Student: How does a nanobody grip a site where greasy side chains lie among charged ones and exposed backbone? The target is a thioredoxin domain-containing protein from Thermofilum.

Target sequence: MRGTERLEEGLSQNGVYVYGAGRWVLSEKIPLDADGFYVVYFSNTMCGACRKFNETWFKLTKELSGATFVVVLCDWFARSCRSETAKRLFEIFDVHVSPTLVFLVRENGKITRMYKHEGTITAEGFLAVFDAFKRALGEK

Starting nanobody: EVQLQASGGGLVQAGGSLRLSCAASRSLRGFLQIGWYRQAPGKQRELVASIIFGVIEYYPDSVKGRFAISRDNAENTVYLQMNSLKPEDTAVYYCNTLDSRMVEFWGQGTQVTVSS

Co-folded model of the target and the binder:
């Protein structure tokens, strides 16, 4: 319980964060720069639904592997964002609902698969999409 | 709808250079991916350069170091600079965009012919 709250509190500054080695690390550039499977969580500091979803997000991302987990955090979408990198990602992914999750795969320099889920999702729903993406990658 | 207009192809000697242009009818900032593809007769269309998320460039090994993609957001135009051209670069070249809904838009092609 306490560990989930600490991870959430460590993400108060607008910006783009990548999970690695048990920690969320602020990135000054877009961290989608290699082939792979990504799950990108678009969140706003002023969003109550996001604060509720954060518990699920931080628990699942700590337990799961096989994707790069990214948080994009603004105060209120691109309109109110103190990070130019986060603002750009909100704009280019056309995000107008929070929380929003984007599951995407890059292969050979192309985005080959993407699913955008608007609004909250249950842990079961998250895992269903996550496992579907992993199965597709295994089938080649 | 997005309209893409590719131009700048032509005949060039091996070792030469060409610059292709692709004018878009809409702002380039709204696309997740912008790319150049080529297709030679009897071959499948292949990606030769892309910009993803506005900043991340990709090139396959066959053109890496010789081709460069760039863009001018003020003119809504994507460029492909092709240097050290080889006869095997002969193809019809196409520009392509992918939006946040995974909808692809294609331009008509421009012919590049590299003579030996």
């Amino acid at each position: 319980m306490r560990g989930t709250e600490r991870l959430e509190e460590g993400l108060s500054q607008n910006g783009v964060y990548v999970y690695g080695a048990g920690r969320w690390v602020l990135s000054e550039k877009i961290p989608l720069d290699a082939d792979g499977f990504y799950v990108v969580y678009f969140s706003n500091t002023m969003c109550g639904a996001c604060r509720k979803f954060n518990e699920t997000w931080f628990k699942l991302t700590k337990e799961l592997s096989g994707a790069t987990f990214v948080v994009v955090l603004c105060d209120w979408f691109a309109r109110s964002c103190r990070s130019e990198t986060a603002k750009r990602l909100f704009e280019i992914f056309d995000v107008h609902v929070s929380p929003t999750l984007v599951f995407l795969v890059r292969e050979n320099g192309k985005i080959t698969r993407m699913y955008k889920h608007e609004g909250t999702i249950t842990a079961e729903g998250f895992l269903a999409v996550f496992d579907a993406f992993k199965r597709a990658l295994g089938e080649k | 709808e997005v309209q893409l207009q590719a131009s700048g192809g032509g005949l060039v000697q091996a070792g030469g250079s060409l610059r292709l242009s692709c004018a878009a009818s809409r702002s380039l900032r709204g696309f997740l991916q912008i790319g150049w593809y080529r297709q030679a007769p009897g071959k499948q269309r292949e990606l030769v350069a892309s910009i993803i998320f506005g900043v991340i460039e990709y090139y396959p090994d066959s053109v890496k170091g010789r081709f460069a993609i760039s863009r001018d957001n003020a003119e809504n135009t994507v460029y492909l600079q092709m240097n050290s051209l080889k006869p095997e670069d002969t193809a019809v070249y196409y520009c392509n965009t992918l939006d946040s809904r995974m909808v692809e838009f294609w331009g008509q092609g421009t012919q590049v012919t590299v003579s030996s």

Tutor: It has to cover hydrophobic surface while keeping polar groups satisfied. Here that surface includes I92 and F93 on a target helix and I111 and M114 on a strand, while nanobody Q33 and S50 hydrogen-bond to the target backbone at I111 and G109, respectively. Numbering runs sequentially along each chain, without an antibody scheme. All structures and binding outcomes here are computed predictions, not assay measurements.

Student: What does F53L do in CDR2?

Tutor: F53 rests against target I30, L32, F93, L104 and I111. With leucine, predicted affinity rises, and this mutant becomes the baseline for further mutations. L53 keeps target I30, L32 and F93 but gives up the others. The ring may have been too bulky to sit comfortably.

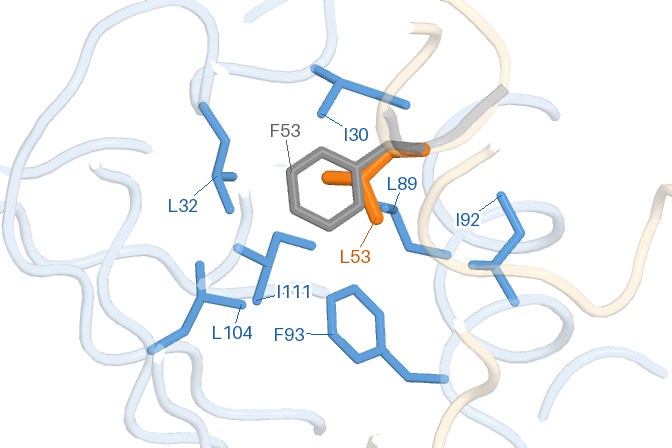
F53L near target I30, L32 and F93, with the old side chain gray, the new one orange and target residues blue. In every panel, a dashed line is a polar contact in that particular model; only those that persist from model to model count as bonds in the text.

Student: And R29Y, in CDR1?

Tutor: R29 sits near target R88, positive beside positive. Predicted affinity is essentially unchanged, so the baseline stays. Tyrosine lies against target R88 and E91 and hydrogen-bonds to both, but perhaps those bonds merely replace ones made with water.

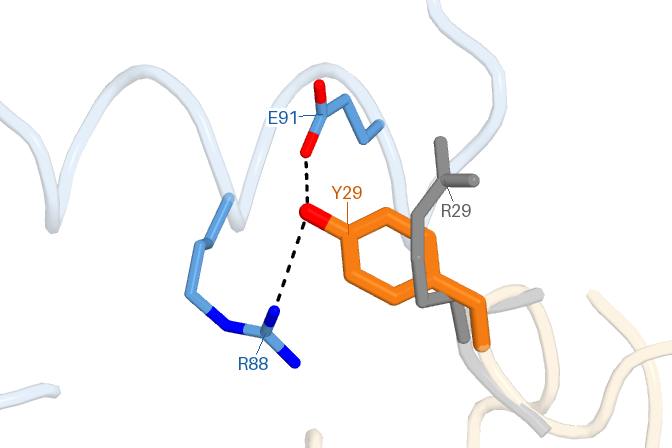
R29Y beside target R88 and E91.

Student: What about G54Y?

Tutor: This CDR2 glycine has no lasting contact with the target. The mutation is predicted to be very damaging, although tyrosine reaches target R88 and I92. Glycine allows backbone shapes that other residues resist, and the loop may depend on one.

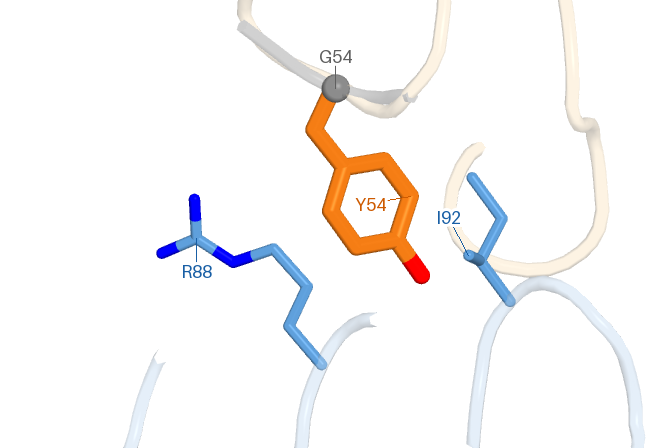
G54Y with target R88 and I92.

Student: How does L32V/M102L fare?

Tutor: Nanobody L32, in CDR1, touches target I92, F93, I111 and M114, while M102, in CDR3, touches I111, R113 and M114. This mutant is expected to be a much weaker binder. V32 loses target M114, and L102 loses I111. Shorter reach probably loosens the packing along the strand, though either mutation could be responsible.

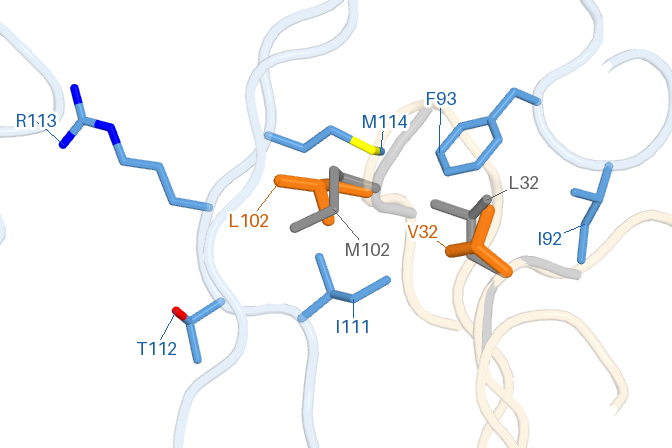
L32V/M102L with target I92, F93, I111, R113 and M114.

Student: What happens with S50T/I52L in CDR2?

Tutor: In the baseline, S50 bonds to the backbone of target G109, and I52 leans on target R106 and I111. The pair is predicted to be tolerated, without gain, and is not kept. The same contacts persist, plausibly because threonine retains a hydroxyl and leucine a similar hydrophobic volume.

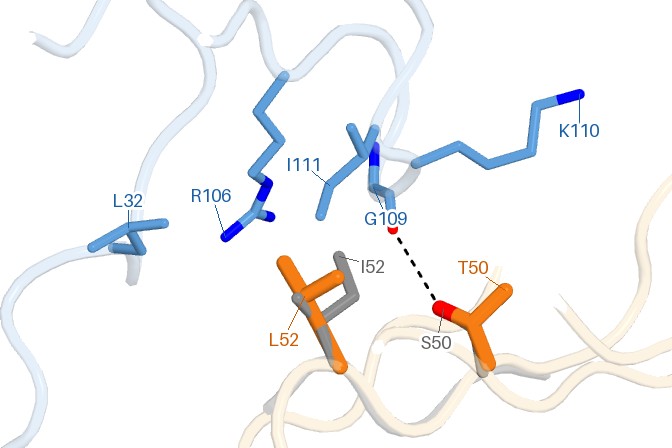
S50T/I52L near target R106, G109 and I111.

Student: And L53V?

Tutor: L53 meets target I30, L32 and F93. Predicted affinity holds about level, and leucine stays. Valine keeps those partners and adds target I92, while nanobody I52 picks up target K110. This patch seems to accept either aliphatic shape.

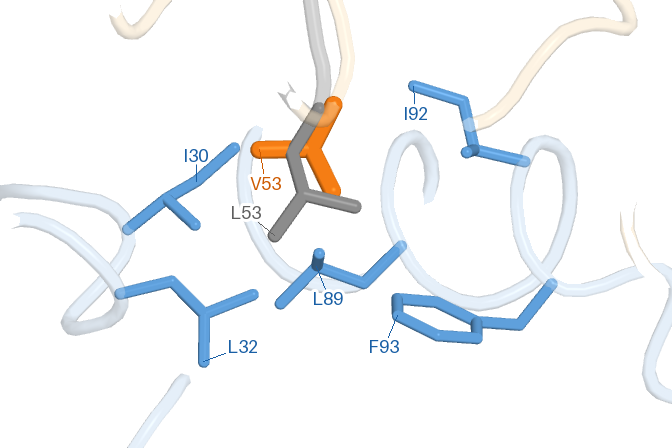
L53V among target I30, L32, I92 and F93.

Student: What does L53P/G54Q do?

Tutor: It replaces that same leucine and the neighboring glycine, which has no steady partner. Predicted affinity falls sharply. P53 touches target I30 and I92 but loses L32 and F93, and Q54 only grazes target R88. Nanobody I52 leaves target R106, although E104 gains a salt bridge to target K110. Adding proline while removing glycine may distort CDR2, but their effects cannot be separated.

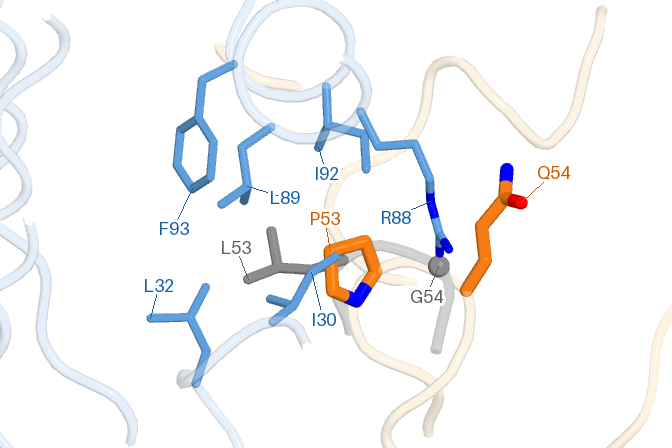
L53P/G54Q with target I30, L32, R88, I92 and F93.

Student: How about S50D/Y58F?

Tutor: S50 makes its hydrogen bond to target G109, and Y58, also in CDR2, covers the target loop at N108 and G109. The mutant is expected to bind far more weakly. F58 still covers the loop, but D50 loses the bond and only brushes target G109 and K110. A poorly satisfied charge is a plausible cause, though losing the tyrosine hydroxyl could also matter.

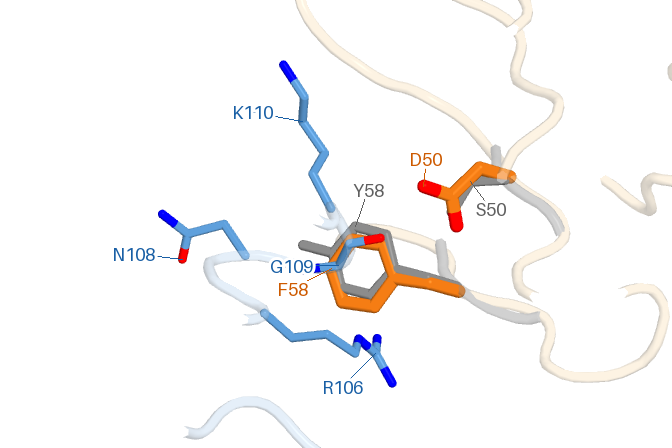
S50D/Y58F beside target N108, G109 and K110.

Student: What comes of R29S/D99S?

Tutor: R29 lies near the like charge of target R88, and D99, in CDR3, has no stable target contact. The mutations are predicted to be neutral, so the baseline stands. S29 skims target I92, and S99 still has no partner. Removing the apparent repulsion brings no evident benefit in this pairing.

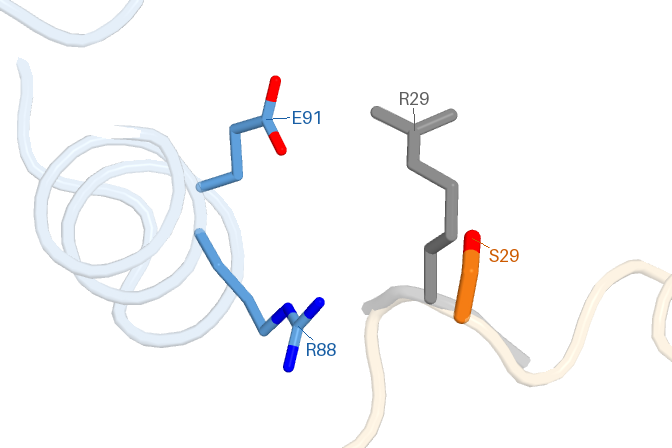
R29S near target R88 and E91.

Student: And Y58W?

Tutor: Y58 lies over target N108 and G109. Tryptophan is predicted to be advantageous and joins L53 in the baseline. Its partners are the same, so their identity does not explain the gain. The broader ring may cover the loop more fully, since glycine leaves the backbone accessible.

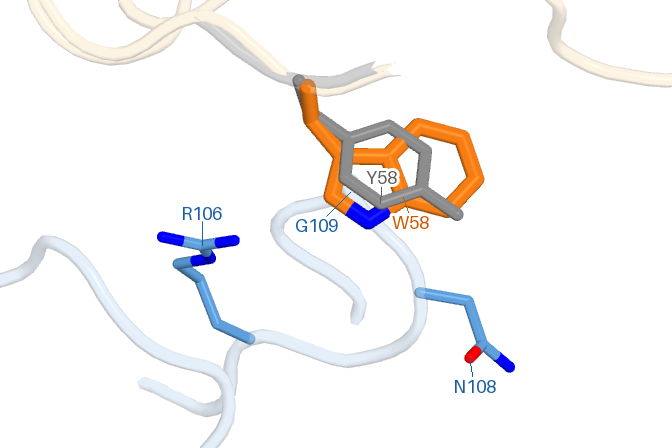
Y58W with target R106, N108 and G109.

Student: What about R29E/L53F?

Tutor: In this baseline, R29 has a backbone hydrogen bond with target R88, despite their like charges, and L53 contacts target I30, L32 and F93. Predicted affinity falls steeply. The mutant cannot be placed reliably on the target, so its contacts are unknown. Restoring phenylalanine undoes an earlier gain and may contribute, while glutamate's own effect is unresolved.

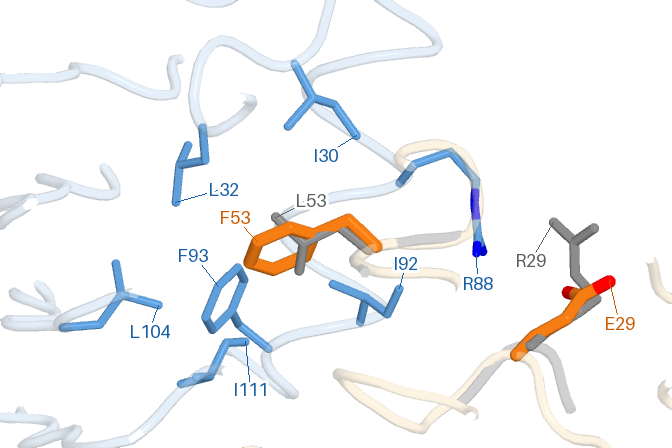
R29E/L53F laid onto the baseline's pose, near target I30, L32, R88 and F93.

Student: How does V55L fare?

Tutor: V55, in CDR2, makes only glancing contact with target I30. The mutant is expected to be a weaker binder. Leucine settles against I30, but nanobody framework residue L47 loses target K110. Better contact in one spot may shift the nanobody at another's expense.

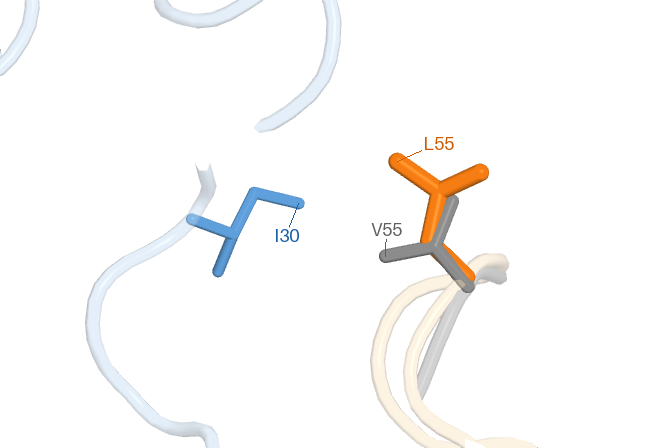
V55L beside target I30.

Student: And I52V/W58S?

Tutor: I52 now spans target R106, G109, K110 and I111, and W58 covers N108 and G109. The pair is predicted to be severely damaging. V52 retains only target R106 and I111, and S58 only G109, although nanobody L53 gains target I92. Shrinking both side chains probably leaves the target loop poorly covered.

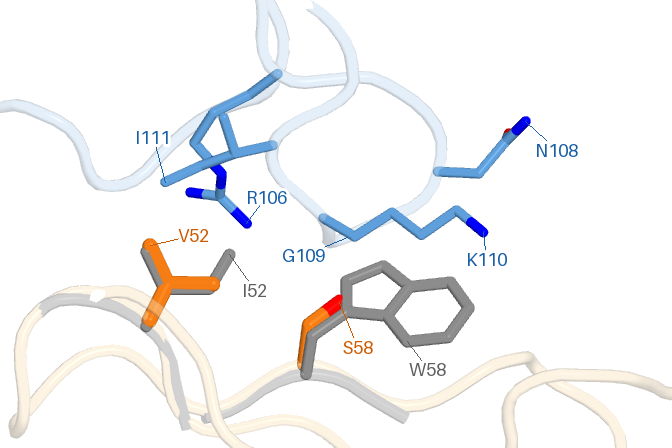
I52V/W58S with target R106, N108, G109, K110 and I111.

Student: What does L32Y/I52Y do?

Tutor: Nanobody L32 bridges target I92, F93, I111 and M114, and I52 has the partners just described. Predicted affinity falls a long way. Y32 loses target I111, while Y52 gains target L32 but loses G109 and K110. Nanobody S50 loses its hydrogen bond, and Q33 and L47 come off target K110. New contacts from L53 to target I92 and a salt bridge from E104 to target K110 do not compensate. The rings may wedge a snug interface apart.

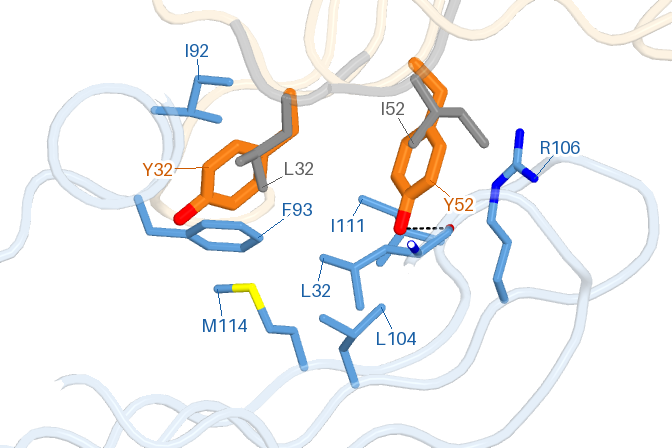
L32Y/I52Y among target L32, I92, F93, R106, I111 and M114.

Student: What happens with I56F/M102F?

Tutor: I56, in CDR2, touches target L32 and D33, and M102 lies along target I111, R113 and M114. This mutant is expected to be a stronger binder and becomes the baseline. Both rings keep those partners, with F56 adding target I30 and F102 adding T112. Nanobody L53 trades target I30 for I92. There seems to be room for broader side chains, though neither mutation can be credited alone.

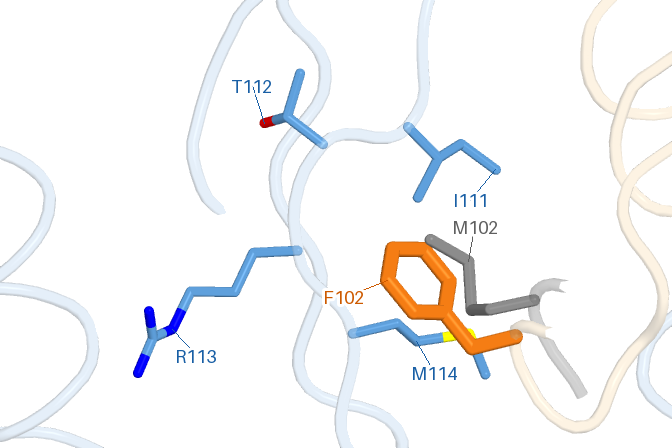
M102F along target I111, T112, R113 and M114.

Student: Which design is best overall?

Tutor: It carries F53L/I56F/Y58W/M102F and is predicted, with a confident pose, to bind far more strongly than the starting nanobody.

Final sequence: EVQLQASGGGLVQAGGSLRLSCAASRSLRGFLQIGWYRQAPGKQRELVASIILGVFEWYPDSVKGRFAISRDNAENTVYLQMNSLKPEDTAVYYCNTLDSRFVEFWGQGTQVTVSS

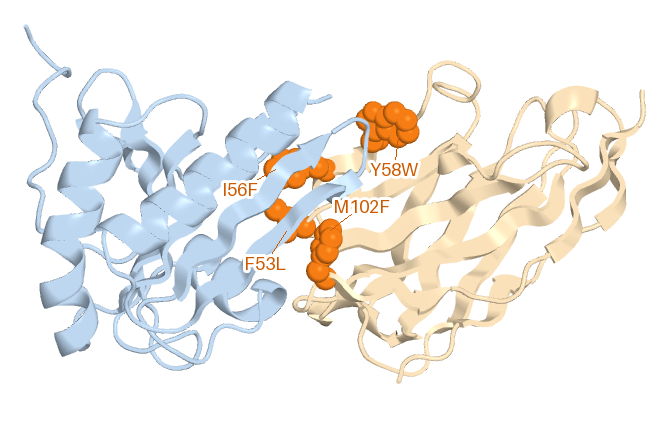
The final complex, with the target pale blue, the nanobody pale orange and the mutated side chains as orange spheres.

Student: So what does this target want from a binder?

Tutor: The predictions favor medium aliphatic side chains at nanobody positions 32, 52 and 53, against the patch around target I92, F93 and I111. Around that core they favor aromatics: tryptophan at 58 over target N108 and G109, and phenylalanines at 56 and 102, taken together, against the target's I30 loop and I111 strand. The best design also retains backbone hydrogen bonds through nanobody Q33 and a small hydroxyl side chain at 50.

They argue for keeping nanobody G54 and V55, and against the paired mutations that crowd 32 and 52, trim 32 and 102 or 52 and 58, or bring aspartate to 50 or proline to 53. No mutant involving position 29 improves predicted binding. Above all, the predictions favor a comfortable fit that preserves existing contacts over simply touching more of the target.